# Recognition of the PLEKHM1 PH domain by a helical minibinder

The target is the PH domain of rat pleckstrin homology domain-containing family M member 1 (PLEKHM1).

Target sequence: DAIKESLLYLYADRTWIPYIFSLSLESLKCFRVRNNEKMLSDSHGVETIRDILPDTSLGGPAFFKIITAKAVLKLQAKNTEEAAHWRDLVRKVLA

The starting minibinder, 65 residues long: MSFAERLEVLREELIADGTLEDFDAFGREQARIIGLANDAELEEIVAAHNKYDDRRKEAYKRAKQ

Structure prediction before any mutation:
């Protein structure tokens, strides 16, 4: 069911924390990786996602943010291409 | 010294004697290293983070008993 799933780093508590983010038509799920297993940590219904934008304030094109009804998720991908791919797919899901 | 080891050394120094400004600097250094690391190095960074997080959670459980 996942349209895209990859490792991203979420900025929380002044640090970048690794999570696997998994996008489907229904939700954006956030998994913690433990002992080579994914454990669901959070889930955001697509209807709660307002926008996805690049975030150059953090010094590079691999940064982006997902704006939701309750929070702004500050994210870092491993490279610029991965960040752009996330932006493309999330925008398509929101369209 | 690997990227994962460098981050762990820095984290331990900050816990021992860091300030709020030093923790902000850690986050920026972490972001810089993530942008430079290859896939194997990223796996090491994730593993080290999980090891640290497991120790932190176990210590918290023991304190609650």
């Amino acid at each position: 069911d996942a349209i895209k799933e990859s490792l991203l780093y979420l900025y929380a508590d002044r640090t970048w924390i690794p999570y696997i983010f998994s996008l489907s038509l229904e939700s954006l799920k956030c998994f913690r990786v433990r002992n080579n297993e994914k454990m669901l940590s959070d889930s955001h219904g697509v209807e709660t996602i307002r926008d996805i934008l690049p975030d150059t304030s953090l010094g590079g094109p691999a940064f982006f943010k997902i704006i939701t009804a309750k929070a702004v998720l500050k994210l870092q991908a491993k490279n610029t291409e991965e960040a752009a791919h996330w932006r493309d797919l999330v925008r398509k899901v929101l369209a | 010294m690997s990227f994962a080891e460098r981050l762990e050394v820095l984290r331990e120094e900050l816990i021992a004697d860091g300030t709020l400004e030093d923790f902000d600097a850690f986050g920026r250094e972490q972001a810089r290293i993530i942008g430079l690391a290859n896939d194997a190095e990223l796996e090491e960074i994730v593993a080290a983070h999980n090891k640290y997080d497991d120790r932190r959670k176990e210590a918290y459980k023991r304190a609650k008993q």

The site spans strands and loops of the target. The strands present aromatic and nonpolar residues, including Y9, W16, I17, P18 and F63, along with T15, Q76, R32 and R34. The loops add D13, R14, N35 and K78.

All structures and binding effects described here are predicted by computation, and none is measured. Each step edits the parent, the best design so far. The starting design has no reliable placement on the target, so its contacts cannot be assigned.

## Step 1: L10→K + V46→A

A leucine in helix 1 becomes a charged lysine, and a valine in helix 3 shrinks to alanine. Predicted binding is weaker, and the binder's placement remains uncertain.

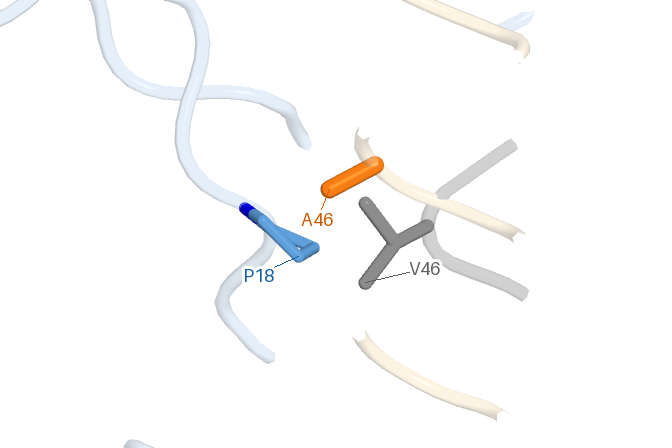
V46→A near target P18, with the parent laid onto the variant's pose (old side chain gray, new one orange, target residues blue). Here and below, any dashes link polar atoms that lie close in one sampled model; the discussion ignores those that don't recur across predictions.

## Step 2: E41→D + R56→K

Both edits lie in helix 3 and keep the charge while changing the side chain's shape. The result is a predicted loss, with no dependable contacts to explain it.

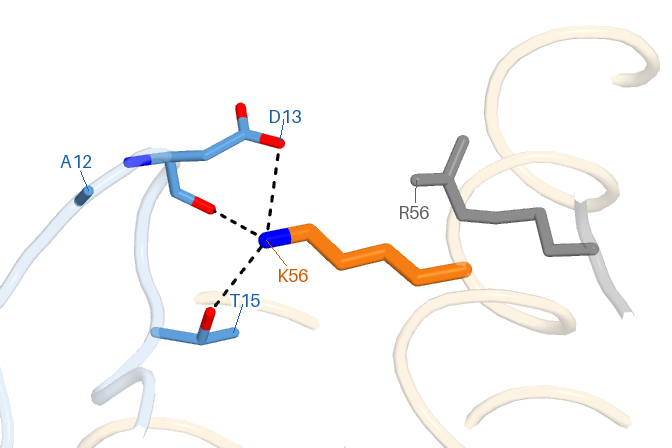
R56→K near target A12, D13 and T15, with the parent laid onto the variant's pose.

## Step 3: I34→F + H49→R

Helix 2 receives an aromatic ring and helix 3 a long, positive side chain. The variant is inferior by the score and finds no settled position.

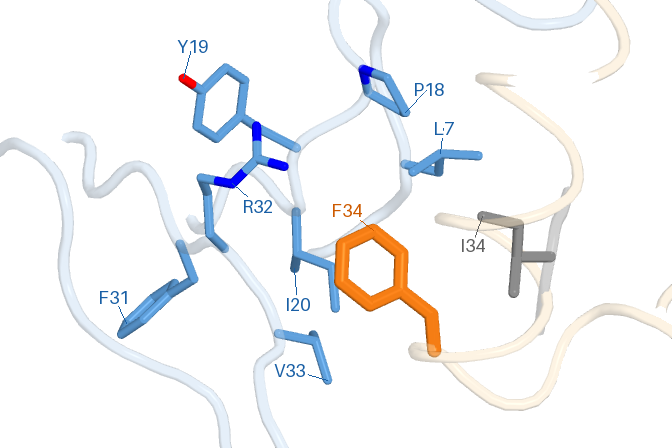
I34→F among target residues including L7, P18 and F31, overlaid in the variant's pose.

## Step 4: F26→H + I34→L

Within helix 2, phenylalanine becomes the more polar histidine, and isoleucine becomes its isomer leucine. Predicted affinity falls, and the interface stays undefined.

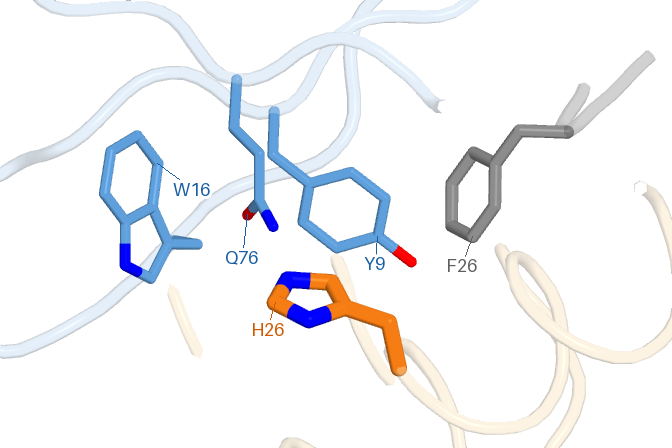
F26→H near target Y9, W16 and Q76, overlaid in the variant's pose.

## Step 5: G27→V + I34→F

Both edits add nonpolar bulk to helix 2. Predicted binding weakens, and the extra hydrophobic surface brings no definite placement.

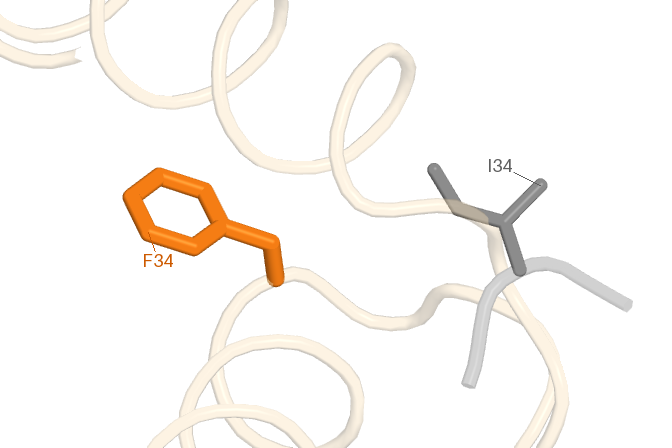
I34→F overlaid in the variant's pose, with no target residue close enough to draw.

## Step 6: D24→E + I34→L

An acidic side chain in helix 2 lengthens by one carbon, while position 34 takes leucine. This is a predicted loss, again without a trustworthy model of the complex.

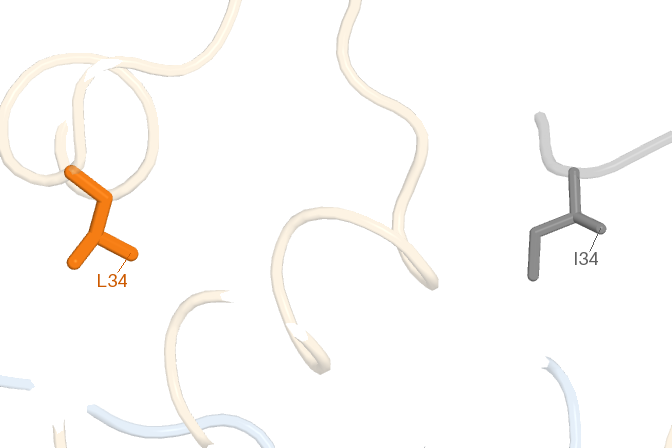
I34→L overlaid in the variant's pose, with no target residue within drawing range.

## Step 7: A31→L + D54→V

An alanine in helix 2 grows, and an acid in helix 3 turns nonpolar. By the score, the pair is inferior to the parent. How it would dock is unresolved.

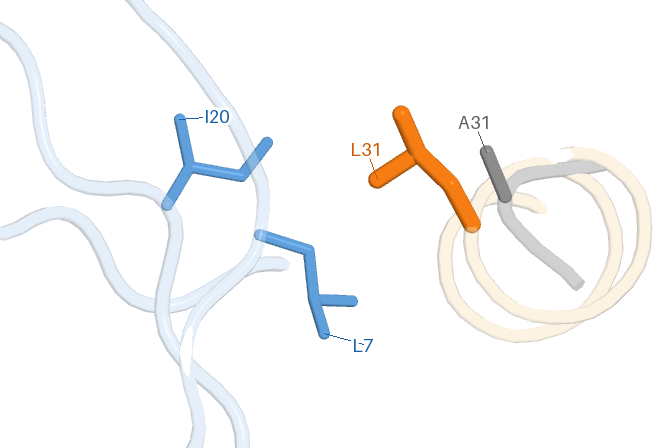
A31→L near target L7 and I20, overlaid in the variant's pose.

## Step 8: D24→W + H49→L

Hydrophobic side chains replace polar ones in helices 2 and 3. Predicted affinity falls, and no reliable contacts emerge.

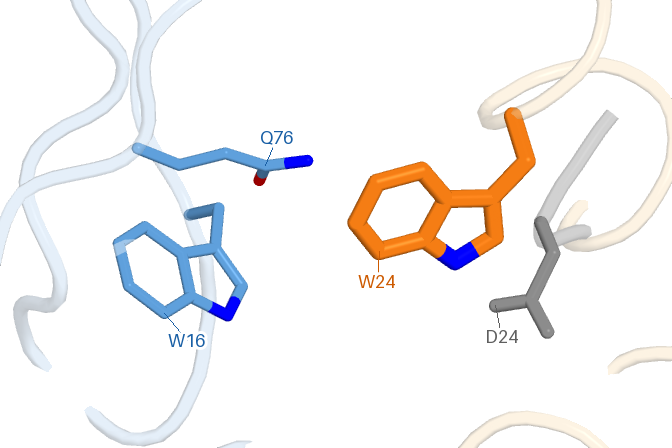
D24→W near target W16 and Q76, overlaid in the variant's pose.

## Step 9: I34→N + V46→L

Helix 2 trades isoleucine for a polar amide, and the valine in helix 3 grows to leucine. Predicted binding is weaker, with the placement still in doubt. The starting design remains the parent.

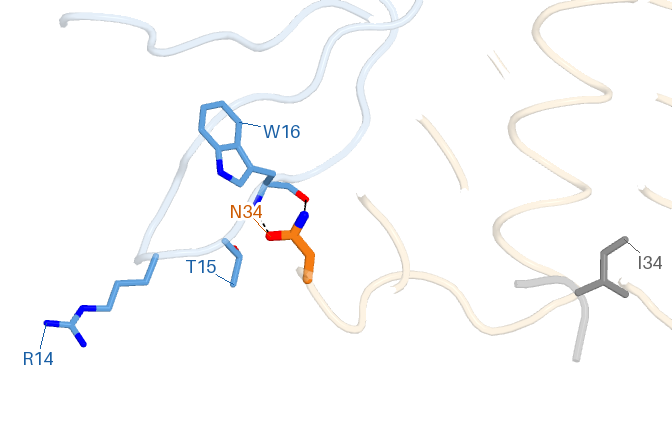
I34→N near target R14, T15 and W16, overlaid in the variant's pose.

## Step 10: H49→G + D53→E

In helix 3, the histidine side chain is removed, and an acid one turn away is lengthened. The result is a large predicted gain, and this variant becomes the parent.

The binder now has a well-defined position, yet G49 makes no lasting target contact and E53 only grazes target I17. These contacts do not explain the gain. Removing the histidine may relieve crowding, which the arginine and leucine tried there would not, or glutamate may reach better toward the target's basic residues. Neither edit is tested alone.

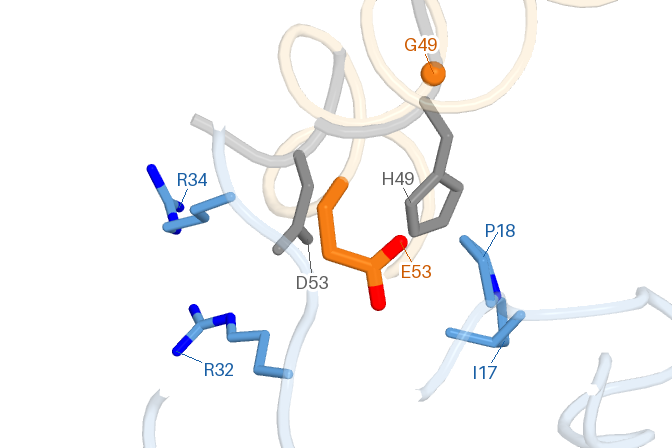
H49→G and D53→E with target I17, P18, R32 and R34.

## Step 11: L20→Y + F23→M

In the new parent, L20 and F23 of helix 2 both rest against target R14. With tyrosine and methionine in their places, predicted affinity falls sharply.

M23 still lies against target R14, but Y20 only brushes it, and the binder shifts. Binder D54 gains a salt bridge to target R34, while binder D39 loses its bridge to target K78. Binder D24 and Y60 also stop packing against target R14 and D13, respectively. The original pair probably fits the arginine in a way that keeps the wider interface aligned.

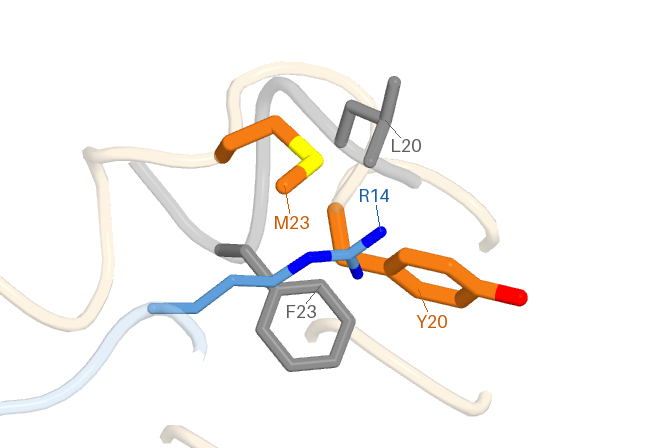
L20→Y and F23→M beside target R14, with the parent laid onto the variant's pose.

## Step 12: E21→Q + Y60→M

Binder E21 has no persistent target partner, whereas Y60 in helix 3 lies against target D13 and R14. The variant is far inferior by the score.

It no longer docks reliably. Loss of the aromatic ring against the target loop is the likelier cause, although removing the charge at position 21 may contribute.

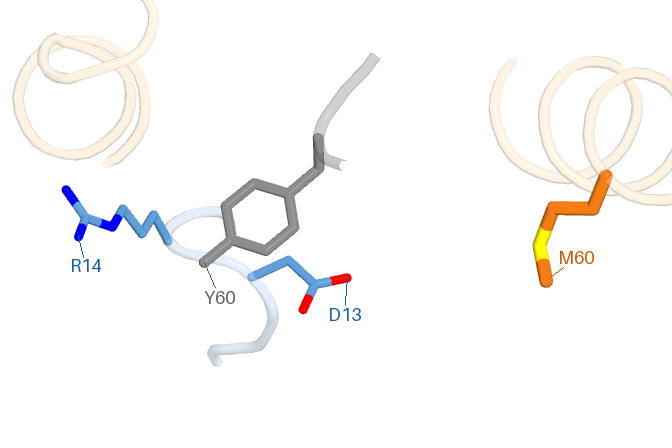
Y60→M beside target D13 and R14, with the variant laid onto the parent's pose.

## Step 13: L20→D + I34→Y

Binder L20 touches target R14, and binder I34, farther along helix 2, packs against target Y9 and Q76. Predicted binding is much weaker after these edits.

The placement becomes uncertain. Aspartate could in principle pair with arginine, but it lacks leucine's nonpolar surface, and tyrosine may be too large for position 34. Either could be responsible.

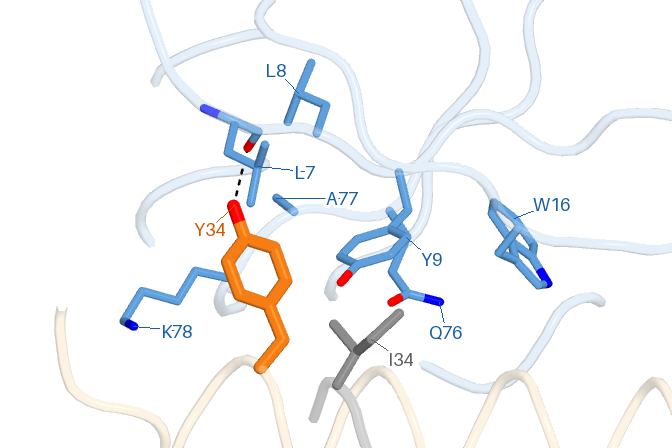
I34→Y among target residues including Y9, W16, Q76 and K78.

## Step 14: D24→L + L42→F

Binder D24 packs against target R14 and forms a salt bridge with it, while binder L42 leans on target K78. A large predicted loss follows.

The model no longer settles on an interface. Leucine cannot keep the salt bridge, and phenylalanine may crowd the lysine, but the two effects cannot be separated.

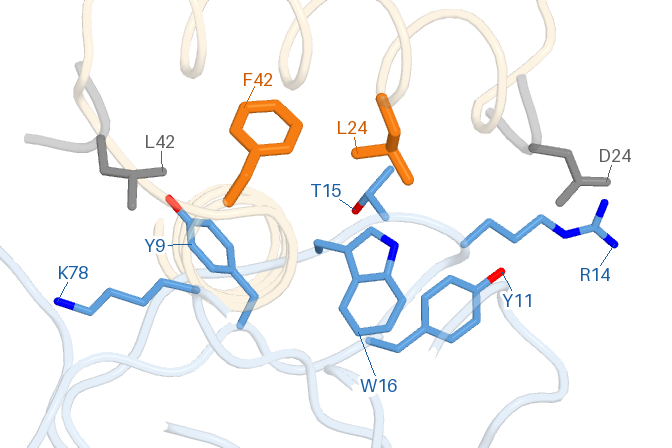
D24→L and L42→F near target residues including R14, W16 and K78, with the variant laid onto the parent's pose.

## Step 15: L20→P + N50→D

The parent's L20 packs against target R14, and its N50 hydrogen-bonds to the backbone of target V33. Predicted affinity falls, so the parent is retained.

P20 makes a backbone hydrogen bond to target R14. D50 packs against target R34, forms a salt bridge with it, and hydrogen-bonds to the backbone of target N35. These contacts look favorable, which suggests that the cost lies with proline: it gives up leucine's packing and may distort helix 2.

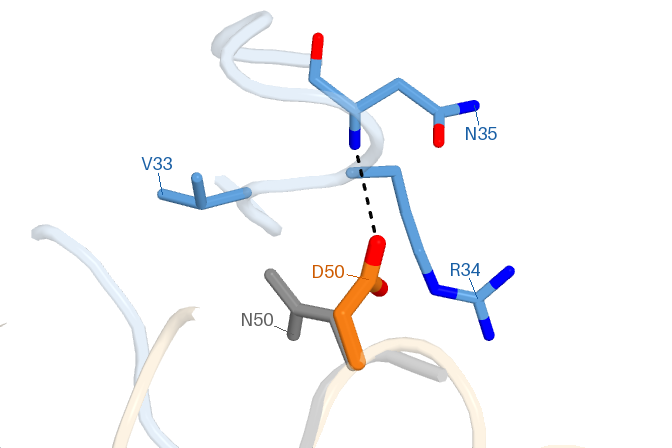
N50→D with target V33, R34 and N35.

## Step 16: R11→Y + N50→D

Binder R11, in helix 1, has no stable contact with the target, while binder N50 bonds to the backbone of target V33. Predicted binding is stronger, and both edits pass into the new parent.

The binder's Y11 also lacks a steady partner. D50 rests against target R34 and hydrogen-bonds to the backbone of target N35. Nearby, binder E53 now forms salt bridges with target R32 and R34 and packs against the latter, although binder R56 loses its bridge to target D13. Two acids facing two arginines plausibly explain the gain, which would fit proline being the burden in step 15. An indirect contribution from R11→Y cannot be excluded.

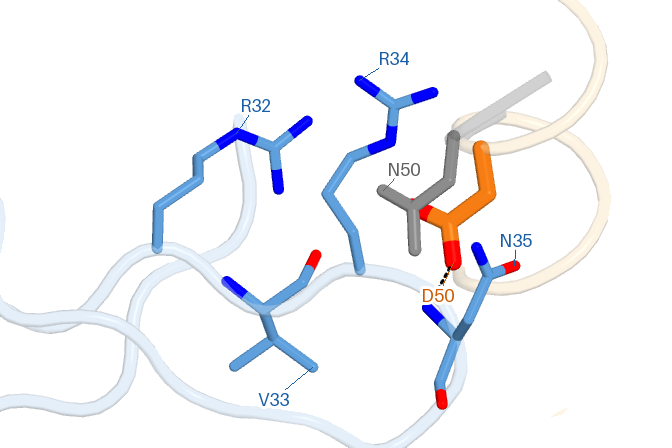
N50→D with target R32, V33, R34 and N35.

## Step 17: L20→P + I34→L

Binder L20 sits against target R14, and binder I34 against target Y9 and Q76. By the score, the variant is far inferior, and neither edit is kept.

L34 retains both partners and adds target W16, while P20 again makes a backbone hydrogen bond to target R14. However, binder F23 leaves target T15, and binder E53 loses its salt bridge to target R34. Proline may again be disturbing helix 2, though leucine at position 34 also appears only in losing variants.

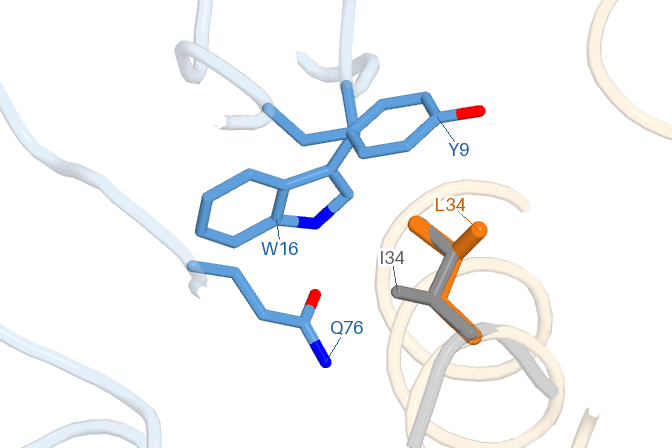
I34→L with target Y9, W16 and Q76.

## The design with R11→Y + H49→G + N50→D + D53→E

The best design comes from step 16. It is far superior to the start by the score, and its interface is modelled with confidence.

Final sequence: MSFAERLEVLYEELIADGTLEDFDAFGREQARIIGLANDAELEEIVAAGDKYEDRRKEAYKRAKQ

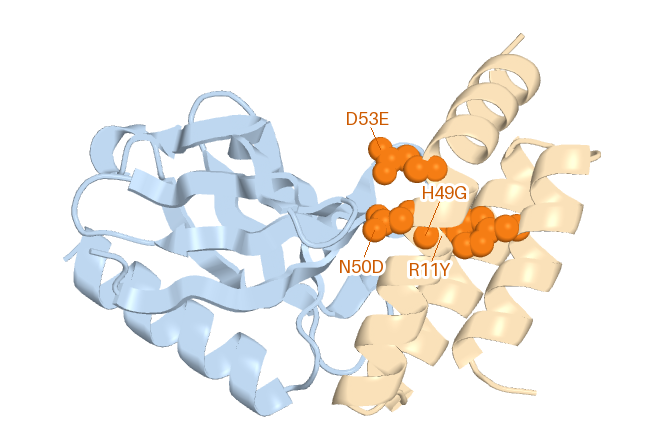
The whole final complex, with the target pale blue, the binder pale orange, and side chains that differ from the start as orange spheres.

## What the target asks of a binder

The predictions favor surrounding target R14 with both nonpolar surface and negative charge, supplied by binder L20, F23, Y60 and the acidic D24.

Along the strands, they favor a close-fitting helix 2. Binder F23 and F26 cover target T15, helped by R56 from helix 3. Binder G27 and Q30 hydrogen-bond to target W16, the small binder A31 fits against target W16 and F63, and the branched binder I34 meets target Y9 and Q76.

On helix 3, the preferred pattern places acids opposite bases: D39 at target K78, and D50 and E53 at the patch formed by target R32 and R34. Binder V46 gives target P18 a nonpolar partner, and glycine occupies position 49, though its own contribution is unresolved.

The predictions argue against replacing binder L20 with tyrosine, aspartate or proline, removing the acid at 24 or the rings at 23 and 60, and exchanging I34. Because every edit is tested in a pair, these cautions about single positions remain inferences.